# Editing a minibinder against a clostridial DUF3006 protein

A phenylalanine sits one residue from the end of the target, a DUF3006 domain-containing protein from Clostridia. The site runs from there along a helix rich in methionine and leucine, then onto strands carrying both acidic and basic side chains. The starting binder was a helical protein of 77 residues.

Target: MKYIIDRLEEGLAICETELRKRISVPVSHLPKEVKEGDVLREEEGRFFLDSEETDKRRREMKKKLMDLFE

Starting binder: QLERAARARLSADKIRRLADFLLSTARSEEDRAEAEAAKRERDPSRAAVEIYELMKRINGLDDDDVFEVFGKAVAAQ

In silico complex, binder last:
Amino acid sequence: MKYIIDRLEEGLAICETELRKRISVPVSHLPKEVKEGDVLREEEGRFFLDSEETDKRRREMKKKLMDLFE
Amino acid sequence: QLERAARARLSADKIRRLADFLLSTARSEEDRAEAEAAKRERDPSRAAVEIYELMKRINGLDDDDVFEVFGKAVAAQ
Repeated sequence: MKYIIDRLEEGLAICETELRKRISVPVSHLPKEVKEGDVLREEEGRFFLDSEETDKRRREMKKKLMDLFE
Repeated sequence: QLERAARARLSADKIRRLADFLLSTARSEEDRAEAEAAKRERDPSRAAVEIYELMKRINGLDDDDVFEVFGKAVAAQ
């Protein structure tokens, strides 16, 4: 299951699933380098930073934004 | 980087278009409310800062990406 970190607030990460459901995950359960907008992968109750998907999402969003101002 | 965003000199039209994109890509009511607030902000410098922060949070851009987008928006004015 993939999650997007929407917000980090005092020990909690507010994440949204691919199905647009919200969950709260303790920051202590997450990799230390995570930031808002990062994509996490969950496997057997553990969360990992999905760097490839995070970079892909960033590039796709940047392209759409750049195309706004042709 | 906040100061750079404040000095971006985005026109009202570009601010509205960026805010509309943020609204369309926001995944929570809180993010949509913040994008609406940025769209209604009367001070262009403050609006640009708010949009900068939201593009990083909502769209996952880093600083370099945001300022490339801002640069293109300004060039299109």

All structures and outcomes here came from computer prediction, not from laboratory measurement. At each step, a script edited the working design, meaning the best one so far.

## Step 1: E30T and K72V

Binder E30 formed salt bridges with target R7 and R22, though it lay near the acidic E9. Binder K72 touched target M66 and F69 and hydrogen-bonded to the M66 backbone. The prediction flagged the pair as possibly neutral for affinity, and the working design stayed.

T30 only grazed target R7, while V72 kept M66 alone. Those lost contacts may have mattered little, or relief from E9 may have offset them.

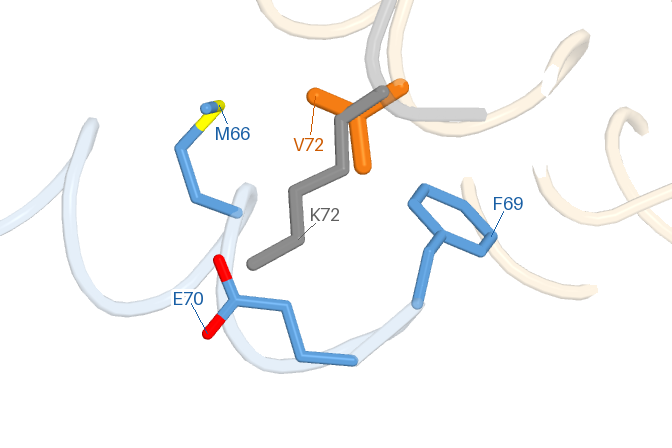
K72V with target M66, F69 and E70; close-ups show the old side chain in gray, the new in orange and target residues in blue. In every panel, a dashed line is a polar contact in that particular model; only those that persist from model to model count as bonds in the text.

## Step 2: D31N

Binder D31 paired with target R7 but also sat close to the negative D6. On this target, D31N was a probable improvement in predicted binding, and it entered the working design.

N31 hydrogen-bonded to target D6, and binder E68 picked up target M66. Asparagine is about the size of aspartate, but is neutral and can donate hydrogen bonds. Turning repulsion into attraction was apparently worth the salt bridge.

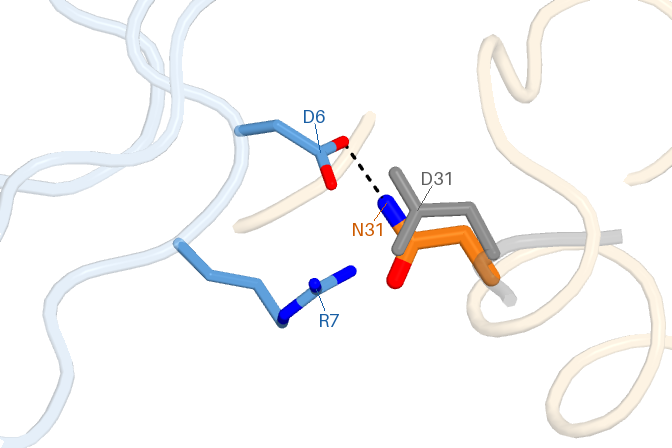
D31N with target D6 and R7.

## Step 3: S28Y and I58E

Binder S28 hydrogen-bonded to target D6, and binder I58 made a backbone hydrogen bond with target R57. The modeled complex suggested that these edits loosened binding, so they were dropped.

Y28 rested against target D6 and R22 without the hydrogen bond. E58 kept the backbone bond but brought negative charge near D6, and binder T25 lost target M61. Either edit could have been responsible.

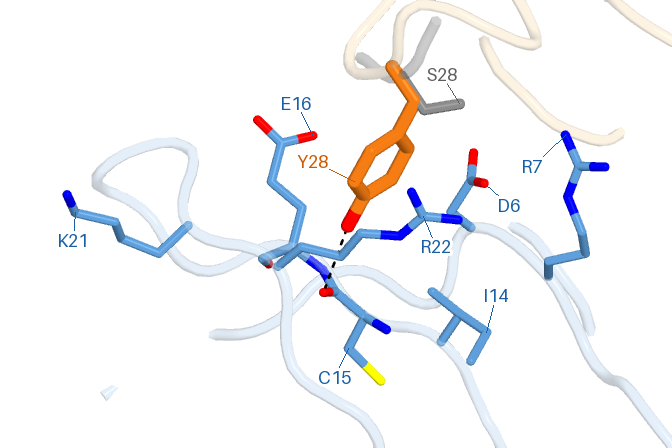
S28Y with target D6, R7, I14, C15, E16, K21 and R22.

## Step 4: M55F and L61I

Binder M55 touched target L65, while binder L61 lay against both M61 and L65 of the target. The model flagged a possible affinity loss, and neither edit was kept.

F55 still met target L65, but I61 reached only M61. New contacts appeared elsewhere, yet binder F21, T25 and N31 lost their links to target L68, M61 and D6, respectively. Reshaping these hydrophobic side chains may have shifted the whole fit.

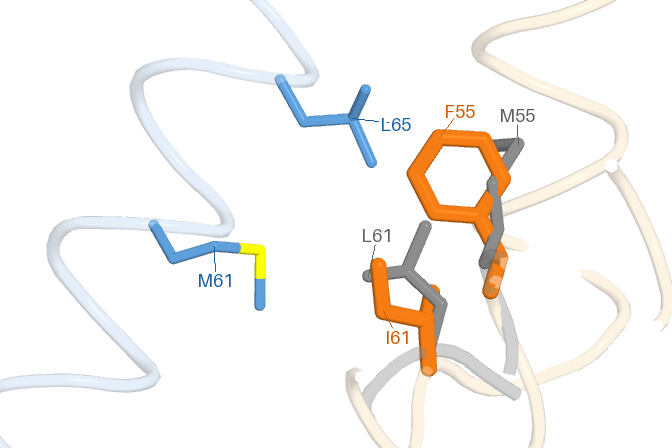
L61I and M55F with target M61 and L65, the old binder overlaid on the new pose.

## Step 5: N59F

Binder N59 sat against target M61. The computed verdict on N59F was a probable impairment, and asparagine stayed.

F59 reached both M61 and L65 on the target, but binder F21 lost M61 and L68, and binder T25 also lost M61. The added ring seems to have gained its contacts at the expense of existing ones.

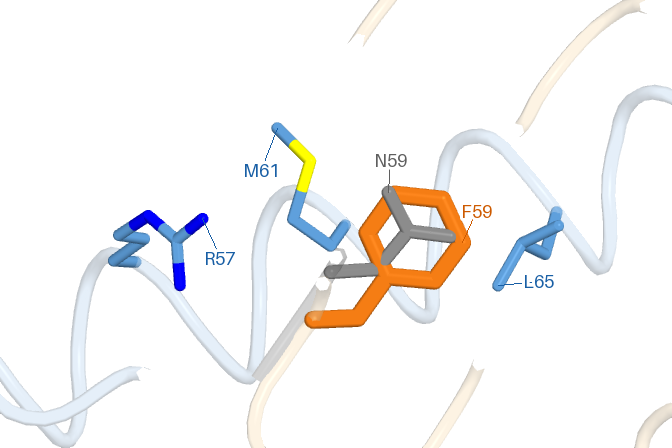
N59F with target R57, M61 and L65.

## Step 6: R32Q and R57D

Binder R32 lay near the similarly charged target R20, and binder R57 formed a salt bridge with target E36. Modeling suggested far looser binding than the working design's, and the pair was discarded.

The variant could not be placed reliably on the target, so its contacts were unknown. Offering an acid to E36 was a plausible cause, though R32Q could have contributed.

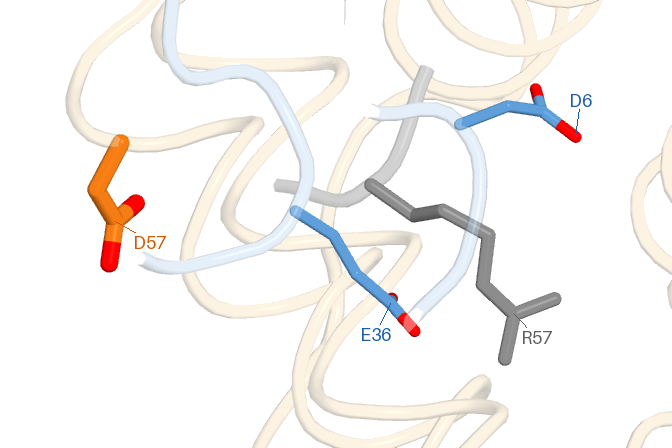
R57D with target D6 and E36, the variant overlaid on the earlier design's pose.

## Step 7: R57K

This edit kept the positive charge on binder R57, the partner of target E36. It drew a flag for a possible loss of predicted affinity and was set aside.

K57 touched target D6 and no longer met E36. Charge alone was evidently insufficient: the salt bridge probably depended on arginine's longer reach and broad guanidinium group.

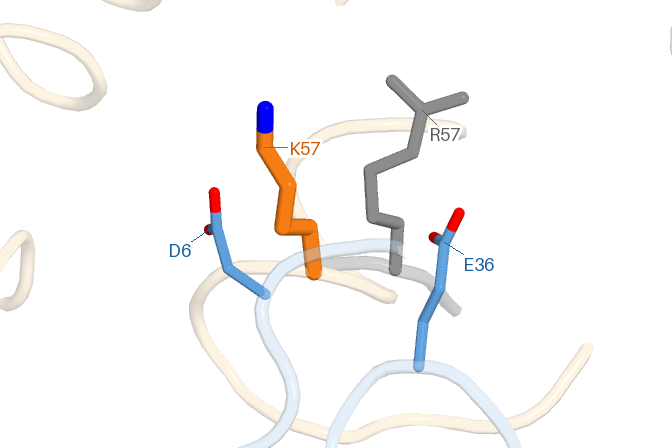
R57K with target D6 and E36.

## Step 8: S28W and I58E

Binder S28 still hydrogen-bonded to target D6, and binder I58 held target R57 through a backbone bond. Against the target, this pair probably impaired modeled binding, and it was not adopted.

W28 hydrogen-bonded to target D6 and touched I14 and R22, while E58 preserved the backbone bond. These contacts did not explain the decline. Since both aromatic edits came with I58E, their own effects remained unknown.

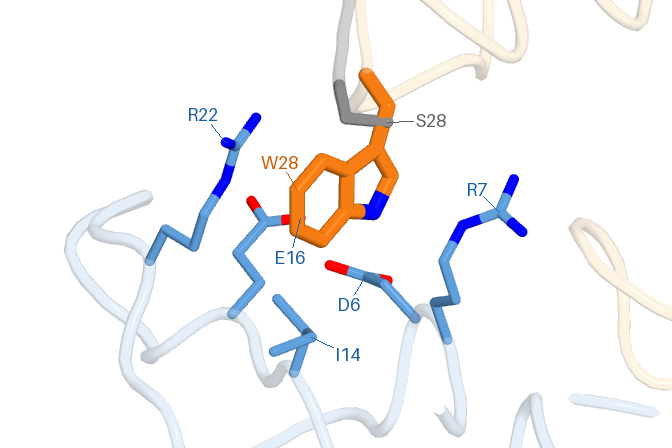
S28W with target D6, R7, I14, E16 and R22.

## Step 9: S28D and D62T

Binder S28 had its hydrogen bond to target D6, while binder D62 just brushed target R58. The modeled complex pointed to tighter binding, and both edits joined the working design.

D28 formed salt bridges with target R7 and R22, and binder N31 moved its hydrogen bond to the backbone of target D6. T62 remained peripheral. An acid between the arginines was the likelier source of the gain, although neither edit was tested alone.

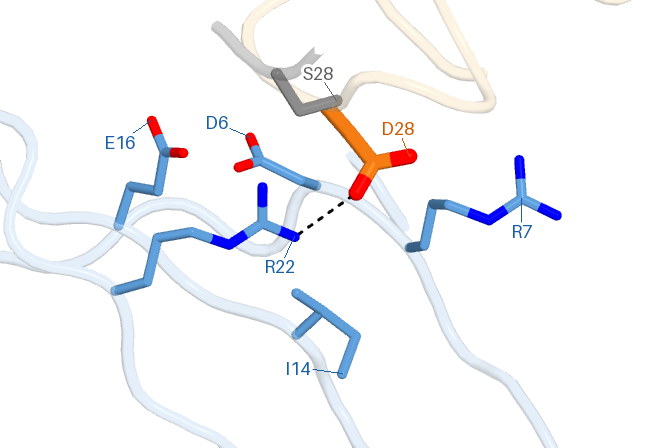
S28D with target D6, R7, I14, E16 and R22.

## Step 10: R27K and D65E

Binder R27 rested on target E16, and binder D65 formed salt bridges with target R58 and K62. The prediction flagged a possible large affinity loss, so both edits were left behind.

K27 still touched target E16. E65 reached both basic residues but bridged only to R58. Its extra carbon may have misplaced the charge for K62, though lysine could have shared the blame.

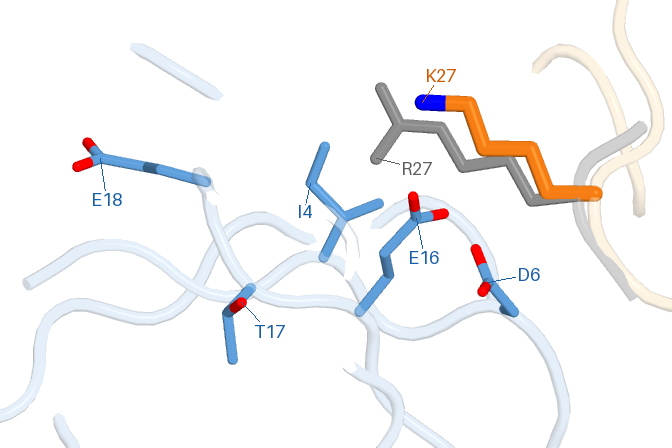
R27K with target I4, D6, E16, T17 and E18.

## Step 11: K14E and E34R

Binder K14 touched target F69, and binder E34 paired with target R7. These charge reversals were a probable setback for predicted binding and were not kept.

E14 still met target F69, but R34 found no stable partner, and binder E30 lost some contact with R7. Replacing an acid with a base beside that arginine was the more obvious suspect.

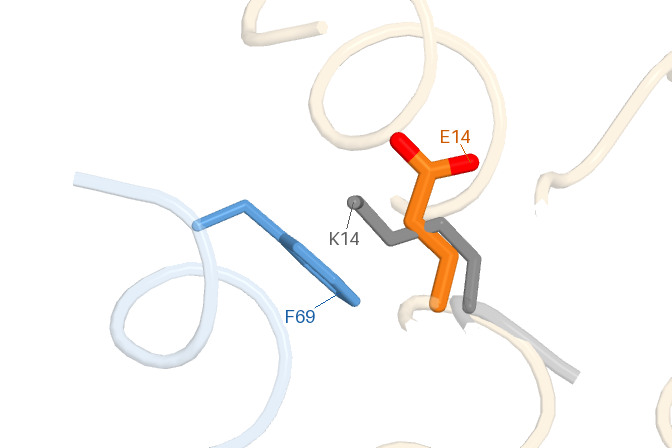
K14E with target F69.

## Step 12: D65N and A73K

Binder D65 bridged target R58 and K62, and binder A73 sat against target F69. The model suggested that the pair greatly weakened binding, and the working design stood.

No trustworthy arrangement of the complex emerged. Asparagine could not form the salt bridges, and lysine might have crowded F69, but the effects could not be separated.

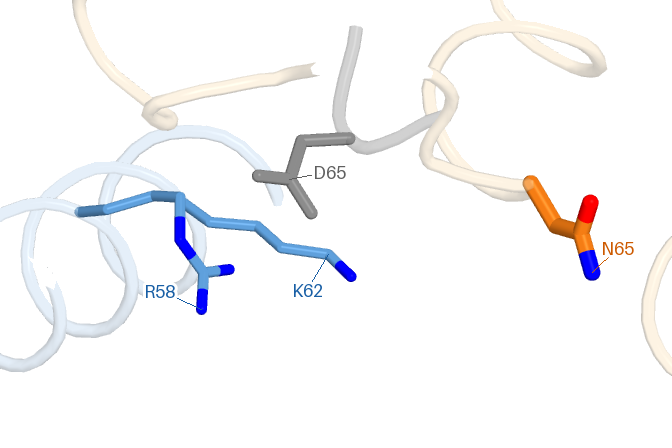
D65N with target R58 and K62, the variant overlaid on the earlier design's pose.

## Step 13: E30R and R57H

Binder E30 paired with target R7 near the acidic E9, and binder R57 paired with target E36 near the basic R7. The computed flag was for a possible steep drop in affinity, and the edits were rejected.

R30 gained a salt bridge to target E9 but lost the one to R7. H57 touched target E36 without bridging, and binder L61 left target M61 and L65 for R58. The new ion pair apparently could not cover these losses.

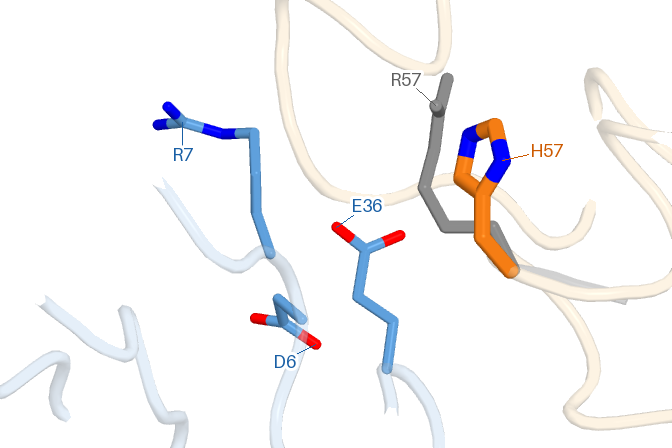
R57H with target D6, R7 and E36.

## Step 14: K14S and N59A

Binder K14 lay against target F69, and binder N59 against target M61. The predicted effect on the target interface was a probable improvement, and both edits were carried forward.

S14 and A59 kept the same partners. Binder K72 gained a hydrogen bond to the target F69 backbone, while binder M55 lost target L65. Smaller side chains may have let the helices settle better, though neither edit could be credited alone.

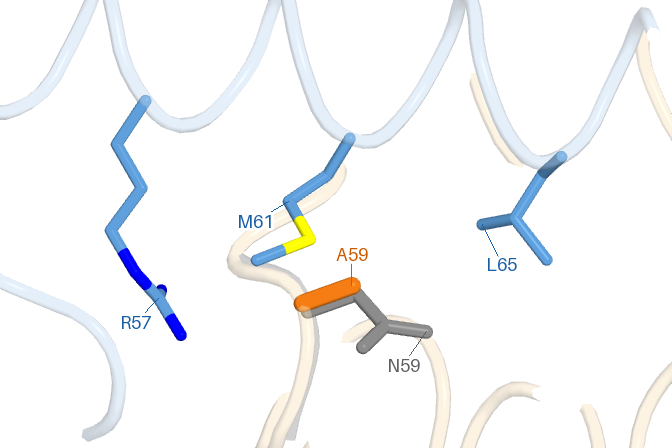
N59A with target R57, M61 and L65.

## Step 15: E30R and N31D

Binder E30 bridged to target R7, while binder N31 touched R7 and hydrogen-bonded to the target D6 backbone. The modeled complex indicated much looser binding, so neither edit survived.

R30 put positive charge beside target R7, D31 had no lasting contact, and binder D28 lost its close fit against D6 and R7. Reversing step 2 probably hurt, and the arginine may have compounded it.

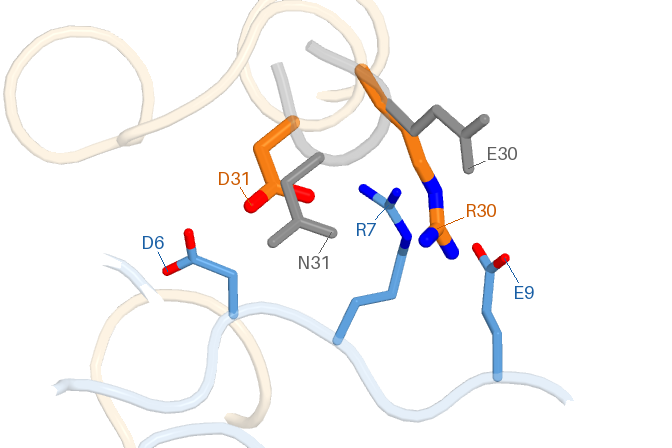
E30R and N31D with target D6, R7 and E9.

## Step 16: S14Q

Binder S14 touched target F69. The edit was flagged as possibly making no difference to predicted affinity, and serine stayed.

Q14 also touched F69. Binder A76 gained contact with that residue, while binder K72 lost its hydrogen bond to it, perhaps an even trade. Being small was apparently not essential at position 14.

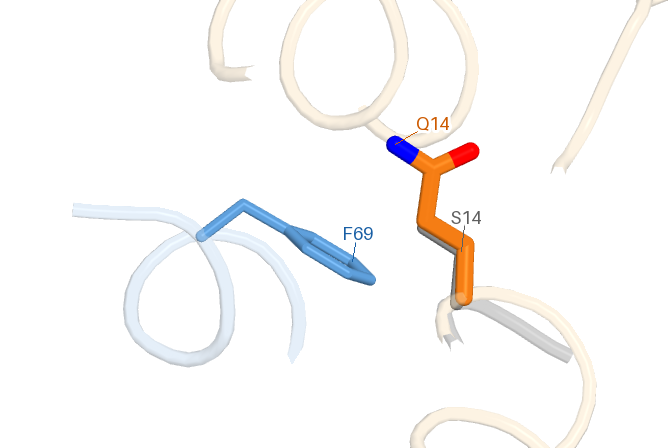
S14Q with target F69.

## Step 17: L18F and R27L

Binder L18 touched target F69. Binder R27 lay along target E16 and R20, despite sharing a charge with the latter. For modeled binding, the pair was a probable severe impairment and was dropped.

F18 spread across target L65, L68 and F69, while binder F21 lost L68. L27 kept target E16 but not R20. Either the bulkier ring or the shorter leucine could have been costly.

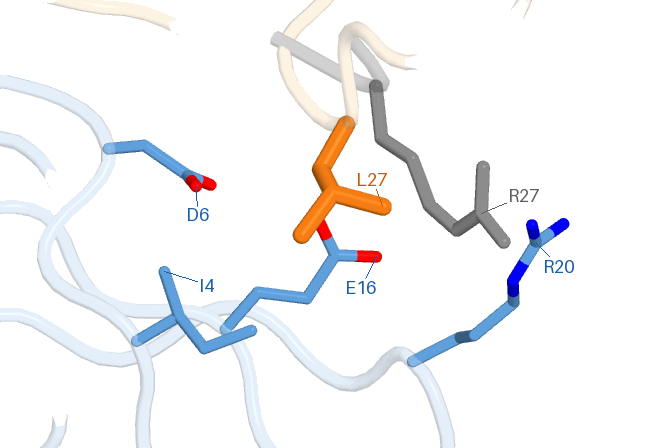
R27L with target I4, D6, E16 and R20.

## Step 18: L18F and R27Y

Again, binder L18 started against target F69, and binder R27 against target E16 and R20. The model suggested essentially unchanged binding, and the working design remained.

F18 made the same contacts as in step 17, but Y27 touched both E16 and R20 and hydrogen-bonded to the R20 backbone. Only position 27 distinguished these variants, so leucine there accounted for the gap between them, probably because it lacked reach and a polar tip.

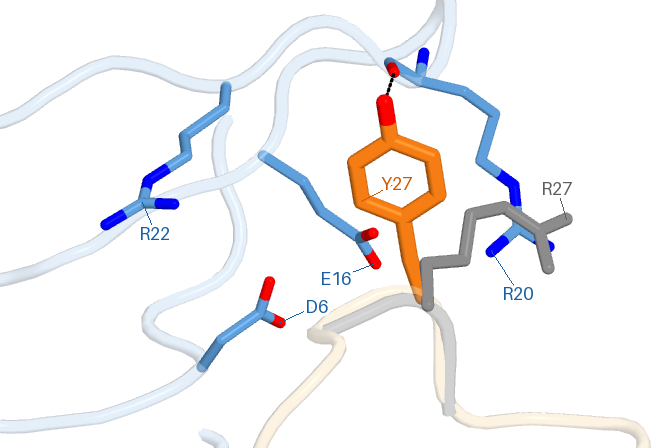
R27Y with target D6, E16, R20 and R22.

## What this target wants from a binder

The best design came from step 14 and carried K14S, S28D, N31, N59A and D62T, with N31 supplied by the D31N edit. Its predicted binding was far better than the starting binder's, and its interface was modeled with confidence.

Final binder: QLERAARARLSADSIRRLADFLLSTARDEENRAEAEAAKRERDPSRAAVEIYELMKRIAGLTDDDVFEVFGKAVAAQ

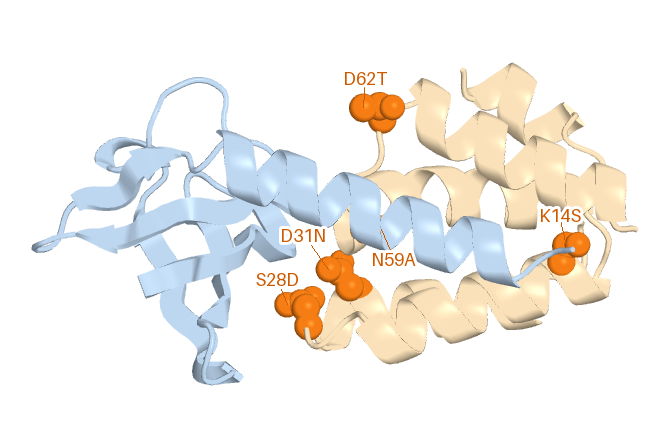
The final complex, with the target in pale blue, the binder in pale orange and side chains that differ from the start as orange spheres.

Along the target's helix and tail, the predictions favored preserving the hydrophobic fit. Binder F21 covered target M61, K64, L65 and L68, supported by binder T25, L61 and V69, while binder R17, L18, K72 and A73 surrounded target F69. Binder position 59 suited a small side chain, and position 14 accepted serine or glutamine.

On the strands, the favored designs placed acids at binder positions 28 and 30, facing target R22 and R7, with a neutral hydrogen-bond donor at 31 beside target D6. Position 27 did best with arginine or, alongside L18F, tyrosine, both able to span target E16 and R20. Elsewhere, the predictions favored binder R57 for target E36 and binder D65 for target R58 and K62.

They argued against phenylalanine at binder position 59, aspartate at 31, leucine at 27 and even lysine at 57. With less certainty, because the edits came in pairs, they also disfavored arginine at 30 or 34, glutamate at 58 and replacing D65 or L61.